# A nanobody on a helical face of a deoxyribosyltransferase-like protein

## The covered surface

The surface covered by the binder is mostly helical. One helical stretch offers a tryptophan, a leucine and several charged side chains; a second, shorter one offers proline and serine. At one edge lies an arginine beside a run of prolines. The target is a nucleoside 2-deoxyribosyltransferase-like protein from Chaetomiaceae, and the sequence used may be one domain of it. The binder is a nanobody, which reaches this surface mainly through CDR2 and CDR3. Everything said here about structure and binding was computed; none of it was measured at the bench.

Target sequence: MVTTVRKPLPTPPKAQVIPAPGRAPTTGKLSVFLAGSITASSAGPDWRLPLIESLRGHQLTLFNPLREDWNASWREDMSFGPFREQVDWEQDMQERADVLVVYFGAMTDAPISLLELGLSARSPTKKIIVVCHNLYPKLGYVEIVSRRLGLDFFKVGNEKDLLWGVQERLLKLLRARLPRRAPPGQQSQQSA

Starting nanobody: QVQLQESGGGLVQAGGSLRLSCAASEHSDSIKAVGWFRQAPGKEREFVAAIDLVLGLDYYADSVKGRFTISRDNAKRTQYLQMSSLKPEDTAVYYCAASDGAAITRDTEEWDYWGQGTQVTVSS

Structure prediction before any mutation:
């Protein structure tokens, strides 16, 4: 057979990013829901943005629950359609995704993220990556439960370590879904 | 396609310093991550350092933190590894690597392009 070259490639963008409330069919080889604390501040964007940018070159589908059109005046109850749409979307995409990433940030309660973790934690088919900032108030409880349930749990002290830990885990899972690459120092032969 | 060429390896005494260079072809504009790996005889190739070019963040293996510095001159399409306080354990063939994907990983399978390697030998 002819030689295959790993990424010779003019490469189209590989990652698909689906923000709420989008419901496009997934195109990535692995789909990931990015749940957790919101960390946007005057110091910088929410943790999801740099993570998504670092992953754009990979064959992932990334469900992003943050949306630019969120209106701070929205009622968060059953009577308000856009809020119901958001909640329905979050539940549907968490169920649909292959992997759930849940980040618990410093000095935040994150009650909805705790609920989302609980809803997914006993599913035998869901891969769950749980990341806690060292200063998350409920760190001890989340760590104990995560270990009891065999979830992939780790702690971080800063955003750089958050990004690195999540990236490595996602890429390892993605690799398991892709054709094998040639080992370093070996290359596929060219077509003859 | 992207081709990488290392230079700057050689023999150095323990405690010494060495600077490795890696130049990339004109297609390096598609590159989103650059890094260095090393392989000692009889061992697997291991991560040394990398830069996520999209975010401007650099990463180091624990064994080299504080001693090695990775950098990049984008105008010259060249990445560098400045090695200081070298130890005999740093003896290895050093490989530069690059990827079209920005996410940094120690897993060699995620790196798209590799140089041929340059030998670094640290004598006691």
């Amino acid at each position: 057979m002819v030689t295959t070259v790993r990424k010779p490639l003019p490469t189209p963008p590989k990652a698909q990013v689906i923000p709420a409330p989008g419901r496009a069919p997934t195109t990535g080889k692995l789909s990931v829901f990015l749940a957790g604390s919101i960390t946007a501040s005057s110091a910088g964007p929410d943790w999801r943005l740099p993570l998504i940018e670092s992953l754009r070159g990979h064959q992932l589908t990334l469900f992003n629950p943050l949306r630019e059109d969120w209106n701070a005046s929205w009622r968060e109850d059953m009577s308000f359609g856009p809020f119901r749409e958001q909640v329905d979307w979050e539940q549907d995409m968490q169920e649909r995704a292959d992997v759930l990433v849940v980040y618990f940030g410093a000095m935040t309660d994150a009650p909805i993220s705790l609920l989302e973790l609980g809803l997914s934690a006993r599913s035998p088919t869901k891969k769950i990556i749980v990341v806690c900032h060292n200063l998350y108030p409920k760190l001890g409880y989340v760590e104990i439960v995560s270990r009891r349930l065999g979830l992939d749990f780790f702690k971080v002290g800063n955003e750089k370590d958050l990004l690195w830990g999540v990236q490595e885990r996602l890429l390892k899972l993605l690799r398991a879904r892709l054709p094998r690459r040639a080992p370093p120092g070996q290359q596929s032969q060219q077509s003859a | 396609q992207v081709q990488l060429q290392e230079s700057g390896g050689g023999l150095v005494q323990a405690g010494g310093s060495l600077r490795l260079s890696c130049a990339a072809s004109e297609h390096s504009d598609s590159i989103k991550a650059v890094g260095w790996f090393r392989q000692a005889p009889g061992k697997e190739r291991e991560f040394v350092a990398a830069i996520d070019l999209v975010l401007g963040l650099d990463y180091y293996a624990d064994s080299v933190k504080g001693r090695f510095t990775i950098s990049r001159d984008n105008a010259k399409r060249t990445q560098y590894l400045q090695m200081s306080s070298l130890k005999p354990e740093d003896t290895a063939v050093y490989y530069c690597a690059a990827s079209d994907g920005a996410a940094i990983t120690r897993d060699t399978e995620e790196w798209d392009y590799w140089g041929q390697g340059t030998q670094v030998t640290v004598s006691s």

Residues are numbered sequentially along each chain, not by an antibody scheme. In the starting model, binder residues L55, L57, D58 and Y59 of CDR2 met target residues P50, K160 and W164. In CDR3, A103 paired with target S54 through backbone atoms, R106 formed a salt bridge with target E168, and E109, E110 and D112 faced target arginines R175 and R181. Framework residues F47 and W114 added contacts with target W164 and P184.

## CDR3 along the helix

The first round tested T105->S in CDR3. Predicted affinity was far lower, and the starting design was kept. T105 had rested against target L171; with S105 the model no longer gave a trustworthy placement of the binder. Serine is smaller and has less nonpolar surface to offer a leucine, which may have contributed, but so small a change does not obviously account for so large a drop.

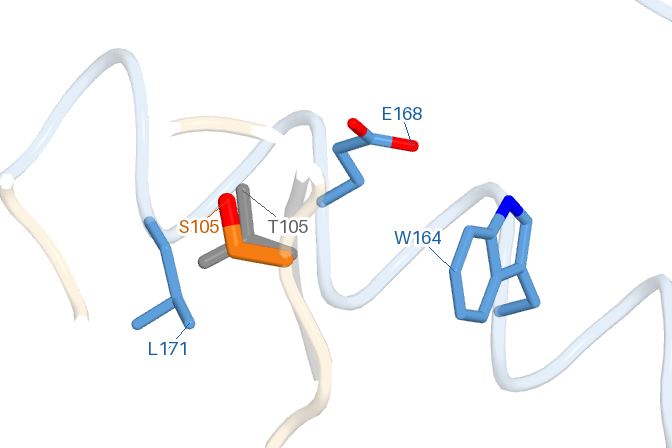
T105->S in CDR3, with target residues W164, E168 and L171. Dashes in these pictures mark polar contacts in a single prediction; the discussion ignores those that don't recur across predictions.

The next mutation was E109->D, further along the same loop. The modelled interface deteriorated, so the best design so far was still the starting one. E109 had paired with target R175 and used its backbone to hydrogen-bond to R181. D109 still touched R175, but its salt bridge moved to R180 and the backbone bond was gone. The binder shifted, and D112 and W114 lost their contacts with target R181 and P184. Aspartate carries the same charge on a shorter side chain, so reach may have been the problem.

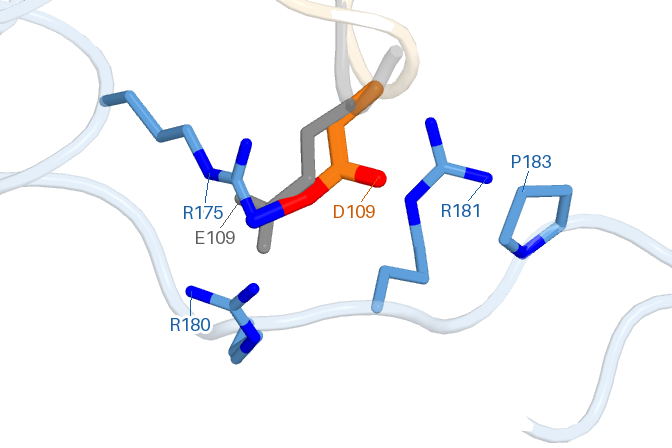
E109->D in CDR3, with target residues R175, R180, R181 and P183.

## CDR2 across K160 and W164

Four CDR2 mutations came together in the following round: L55->Y, L57->F, D58->I and Y59->I. Predicted affinity was far lower, and none was carried forward. Before the change, L55 sat against target P50, L57 lay on K160, the backbone of D58 hydrogen-bonded to K160, and Y59 covered both K160 and W164. The mutated loop had no reliable placement. D58->I removed a negative charge near a lysine and Y59->I removed an aromatic ring near a tryptophan, either of which could plausibly hurt, but the round cannot say which mutation mattered.

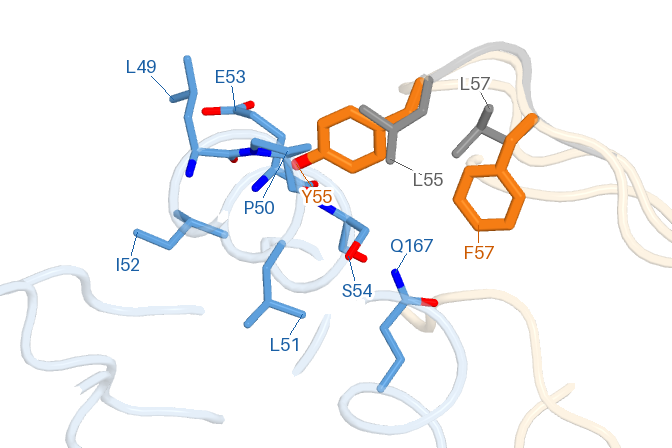
L55->Y and L57->F, laid onto the earlier design's pose, with target residues L49, P50, L51, I52, E53, S54 and Q167.

## Position 112, R181 and the prolines

D112->W was tried next, near the end of CDR3. The modelled interface improved, and W112 became part of the best design so far. The salt bridge between D112 and target R181 disappeared, while W112 lay across R181, A182, P183 and P184. The binder shifted; D100 now formed a salt bridge with R181, and Y113 replaced W114 against P184. A large aromatic side chain suits a proline-rich patch, which may have offset the lost charge pairing.

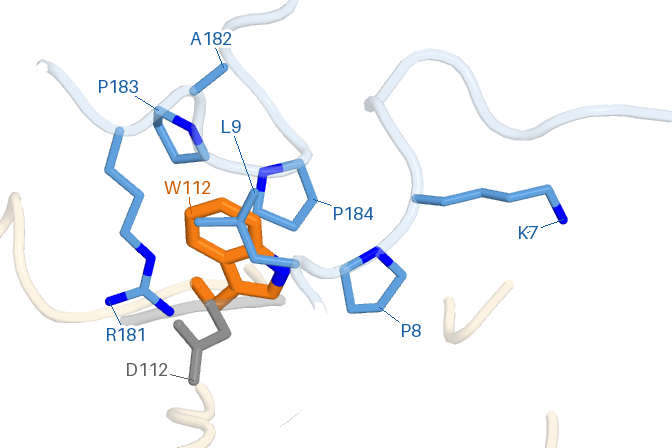
D112->W in CDR3, with target residues K7, P8, L9, R181, A182, P183 and P184.

The round after that combined D58->S, I104->F, R106->K and W112->D. It left predicted affinity far lower, and the whole set was dropped. In the parent, D58 paired with target K160, the backbone of I104 hydrogen-bonded to W164 and Q167, R106 held E168, and W112 covered the prolines. The model placed none of the replacements with confidence. D58->S gave up a negative charge beside K160, a possible cost, but with four positions changed the blame cannot be assigned.

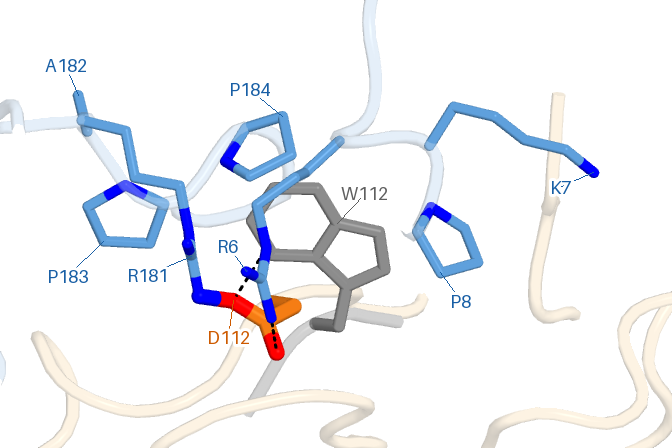
W112->D in CDR3, with target residues R6, K7, P8, R181, A182, P183 and P184.

R106->Y then changed a single residue in the middle of CDR3. Predicted affinity fell far below that of the best design so far, which stayed unchanged. R106 had lain against target W164 and E168 and formed a salt bridge with E168, while its backbone also hydrogen-bonded to E168. Y106 had no dependable pose. Tyrosine is aromatic but has no positive charge to pair with the glutamate, a likely part of the loss.

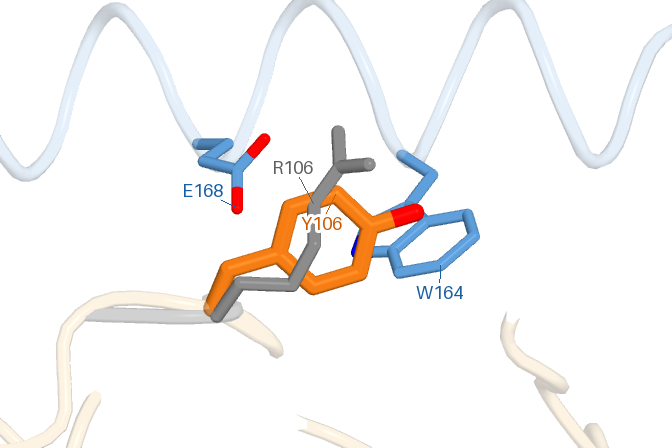
R106->Y, laid onto the earlier design's pose, with target residues W164 and E168.

Position 112 returned with W112->Y. The modelled interface improved again, and Y112 was carried forward. It gave up the contacts with target A182 and P183 but kept those with R181 and P184, and added a hydrogen bond to R181. Tyrosine combines an aromatic ring with a polar hydroxyl, a plausible match for an arginine next to a proline.

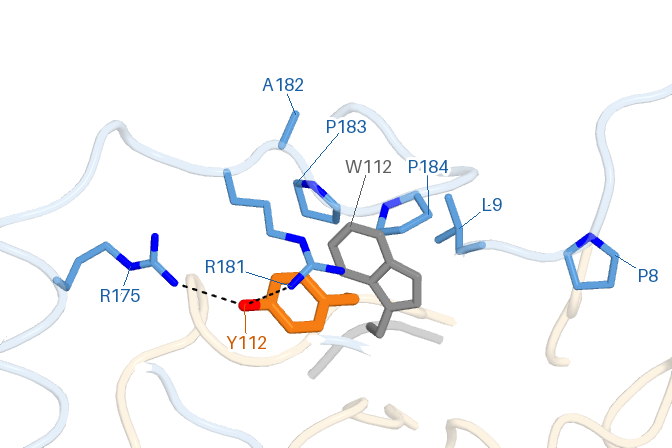
W112->Y in CDR3, with target residues P8, L9, R175, R181, A182, P183 and P184.

D100->S addressed the other residue that reached R181. Here the modelled interface deteriorated, and D100 was retained. Uncharged S100 could not keep the salt bridge with target R181 and made only a marginal contact with P12. The binder also shifted, and D52 in CDR2 lost its hydrogen bond to target S54. Losing the charge pairing may have contributed, but the two losses arrived together.

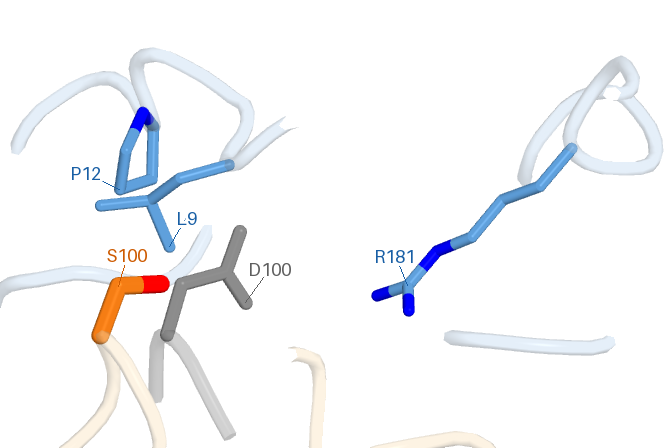
D100->S in CDR3, with target residues L9, P12 and R181.

## Around W164 and S54

A further set joined Y59->H, G101->D, I104->T and R106->F. Predicted affinity was far lower, and the best design so far did not change. Y59 had covered target K160 and W164, I104 had touched W164, and R106 had paired with E168; G101 had only a slight contact with H58. Once mutated, the binder could not be placed reliably. Phenylalanine cannot form the salt bridge that arginine made, and threonine is less nonpolar than isoleucine, but the separate effects stayed hidden.

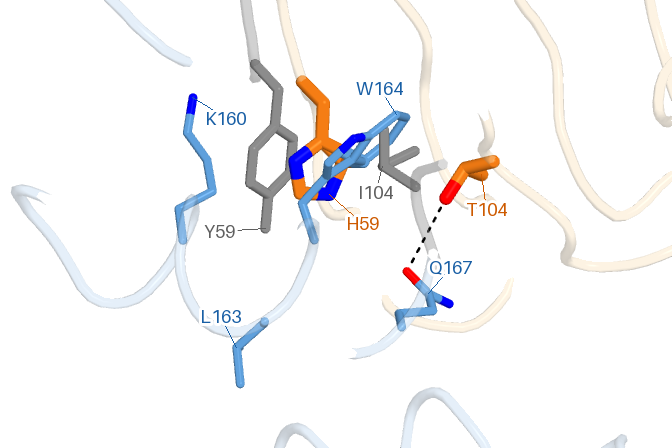
I104->T and Y59->H, with target residues K160, L163, W164 and Q167.

Y59->N tested that CDR2 position alone. The result was again a far lower predicted affinity, and Y59 remained. The tyrosine had rested on target K160 and W164, whereas N59 had no trustworthy position. Asparagine is smaller and has no aromatic ring to set against the tryptophan, the simplest reading of the loss.

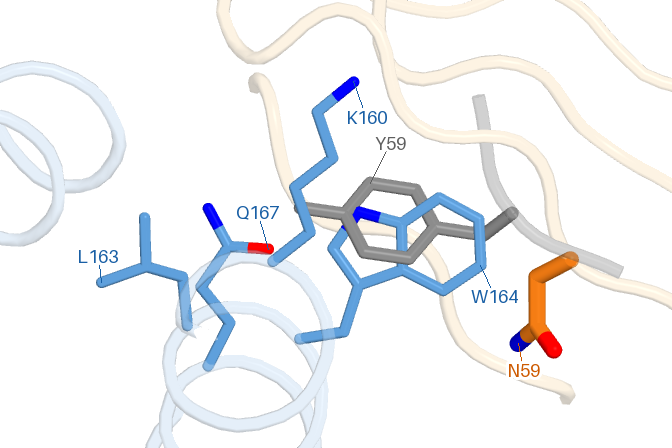
Y59->N in CDR2, with target residues K160, L163, W164 and Q167.

With D52->E, also in CDR2, the modelled interface improved, and E52 entered the best design so far. Yet D52 had hydrogen-bonded to target S54, and E52 made no lasting contact with the target at all. The contacts do not explain this gain.

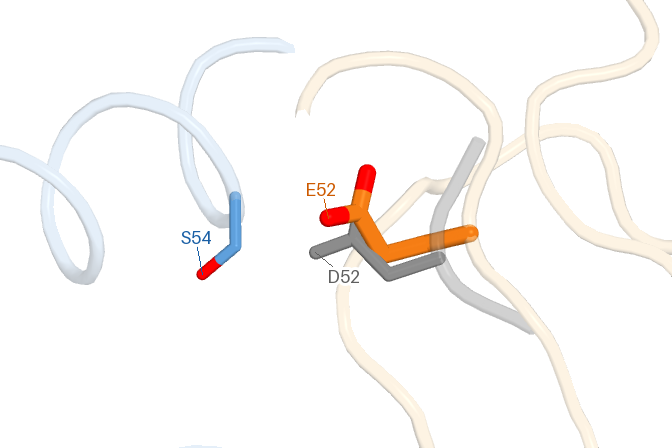
D52->E in CDR2, with target residue S54.

T105->I went back to the CDR3 residue beside L171. Predicted affinity was far lower, and T105 stayed. I105 still touched target E168 and L171, just as threonine had, but the binder shifted and A103 lost its backbone pairing with S54. The bulkier side chain may have disturbed the loop. Since the smaller serine had also failed as a lone change, threonine's size appeared to matter in both directions in those settings.

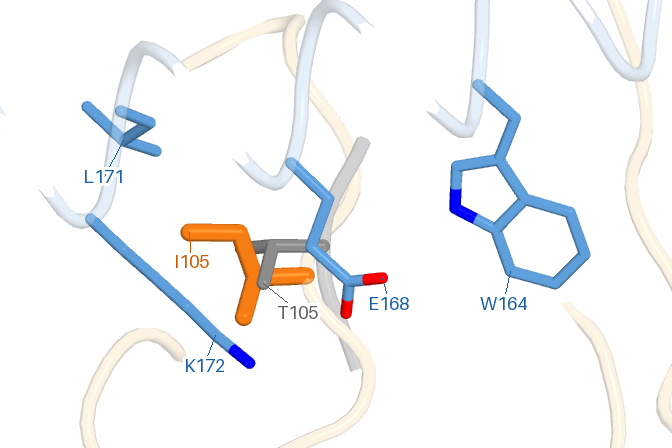
T105->I in CDR3, with target residues W164, E168, L171 and K172.

E52->N left predicted affinity about level with the best design so far, and E52 was kept. N52 gained a hydrogen bond to target S54, as its polar side chain allows. The binder shifted, however, and the salt bridge between D100 and R181 was lost; the gain and the loss may have roughly cancelled.

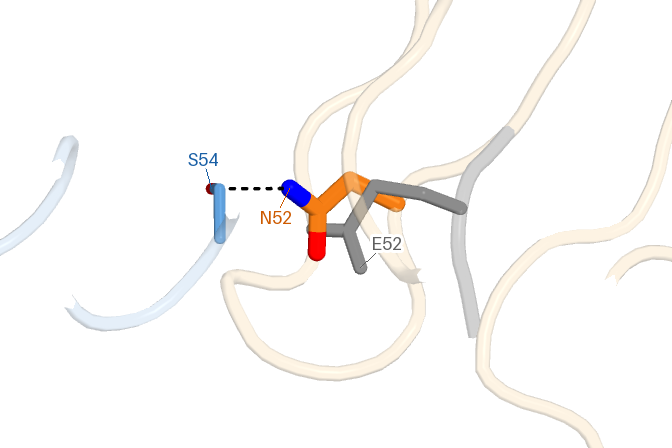
E52->N in CDR2, with target residue S54.

## The outer edge of CDR3

D100->L was likewise close to neutral: the modelled interface neither clearly improved nor clearly deteriorated, and D100 stayed. The salt bridge with target R181 gave way to contact between L100 and P10, and the binder shifted. Leucine's nonpolar surface suits a proline, which may have compensated for the missing charge in a way the earlier serine could not.

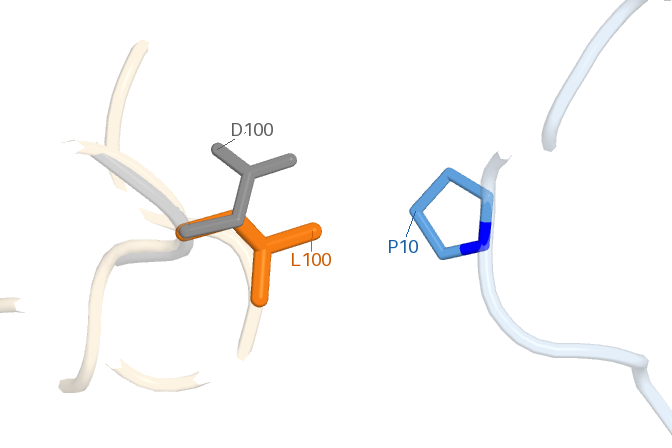
D100->L, with the old binder laid onto the new pose and target residue P10.

R106->I, another lone change at the centre of the loop, brought predicted affinity far down, and R106 was kept. The arginine's salt bridge with target E168 and its contact with W164 had no confident replacement. Isoleucine is nonpolar and, like the tyrosine tried earlier, cannot supply the positive charge.

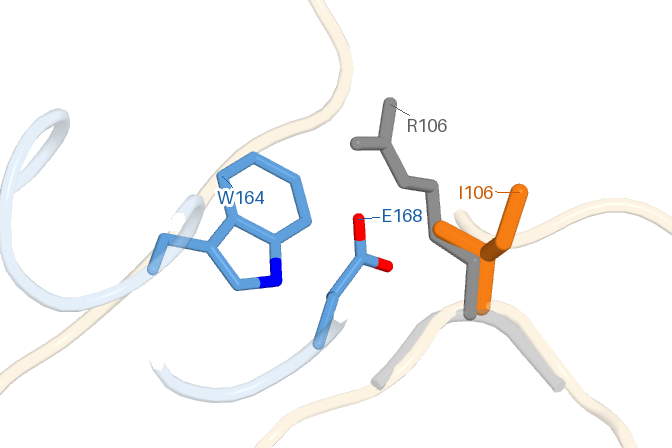
R106->I, laid onto the earlier design's pose, with target residues W164 and E168.

L55->R, L57->N, Y59->S and G101->I were then introduced together. Predicted affinity was far lower, and the set was discarded. L55 had touched target P50 and E53, L57 had lain on K160, Y59 had covered K160 and W164, and G101 had sat lightly near H58. None of the new side chains could be placed with confidence. Y59->S again removed the aromatic ring, a plausible contributor, but the effects of the other three cannot be separated from it.

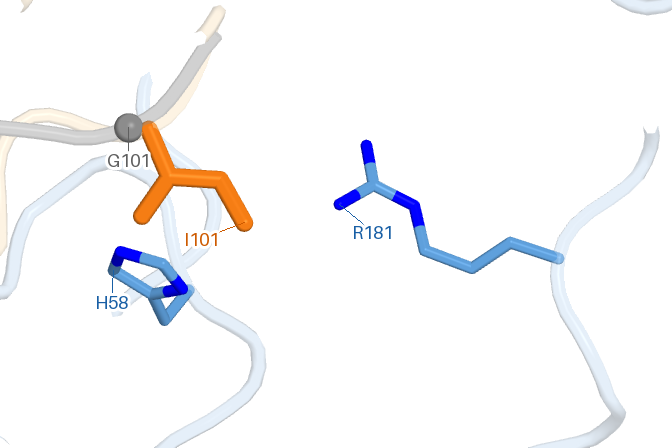
G101->I, laid onto the earlier design's pose, with target residues H58 and R181.

Another round brought E26->D in CDR1, E52->N in CDR2, and T105->S and Y112->D in CDR3. The modelled interface improved, and all four were carried forward. N52 hydrogen-bonded to target S54. S105 kept only light contact with W164, E168 and L171, while D112 exchanged tyrosine's hydrogen bond to R181 for a salt bridge. Neither version of residue 26 had a lasting target contact. The binder shifted: A103 touched S54, the backbone of E109 hydrogen-bonded to R181, and E110 met L171, although D100 lost its salt bridge with R181. Opposite charges at D112 and R181 may have helped, but the gain belongs to the set. E52->N alone had been neutral, and T105->S alone had done badly in the starting design.

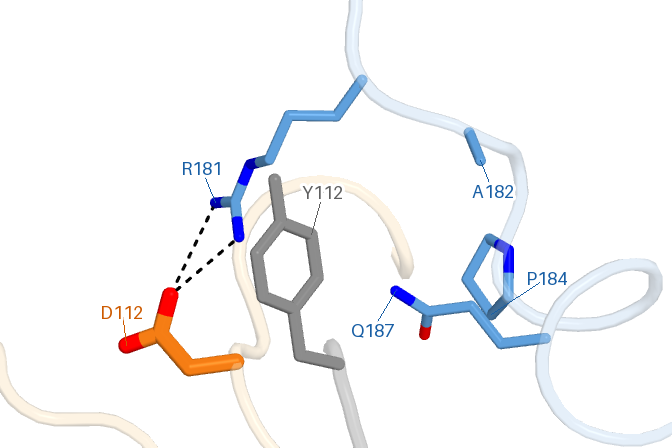
Y112->D in CDR3, with target residues R181, A182, P184 and Q187.

## The resulting interface

The design from that round was the overall best, with a predicted affinity far higher than that of the starting nanobody.

Final nanobody: QVQLQESGGGLVQAGGSLRLSCAASDHSDSIKAVGWFRQAPGKEREFVAAINLVLGLDYYADSVKGRFTISRDNAKRTQYLQMSSLKPEDTAVYYCAASDGAAISRDTEEWDYWGQGTQVTVSS

It differed from the start only by E26->D, D52->N and T105->S, because position 112 had passed through tryptophan and tyrosine and come back to aspartate. Its modelled pose was confident.

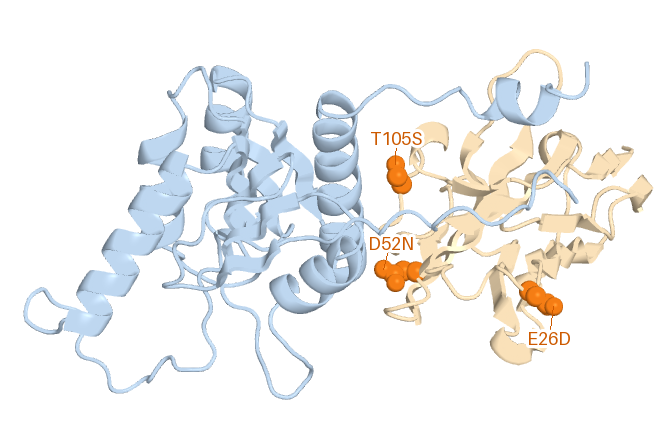
The whole final complex, with the target pale blue, the binder pale orange and the side chains that differ from the start shown as orange spheres.

## What this target wants from a binder

The predictions favor a positively charged arginine at binder position 106, beside target E168 and W164. Tyrosine and isoleucine each failed there alone; lysine and phenylalanine failed only within larger sets, so their own effects are unknown. They also favor an aromatic residue at position 59 against K160 and W164. Asparagine failed there alone, and histidine, serine and isoleucine appeared only in failing sets.

Around target R175 and R181, acidic side chains look useful. Glutamate at 109 was preferred to the shorter aspartate, and E110 kept its salt bridge with R175 in the final model. Position 112 is more tolerant: tryptophan, tyrosine and aspartate each appeared in an improved design, so the surroundings seem to decide between covering the prolines and pairing with R181. The charge at position 100 looks dispensable, since leucine was neutral and the final design lacked that salt bridge, though serine did worse.

Near S54, A103 supplies backbone pairing, and position 52 accepted aspartate, glutamate or asparagine. Leucines at 55 and 57, aspartate at 58 and isoleucine at 104 all make contacts in the final model, but their replacements were tried only in groups, so keeping them is a cautious choice, not a proven need. Position 105 depends on context: serine and isoleucine failed as lone changes, yet serine was part of the best set.

What to avoid, on these predictions, is removing the charge at 106 or the ring at 59, or replacing several CDR2 contact residues at once. A lost or gained hydrogen bond is a weak guide by itself, as position 52 showed.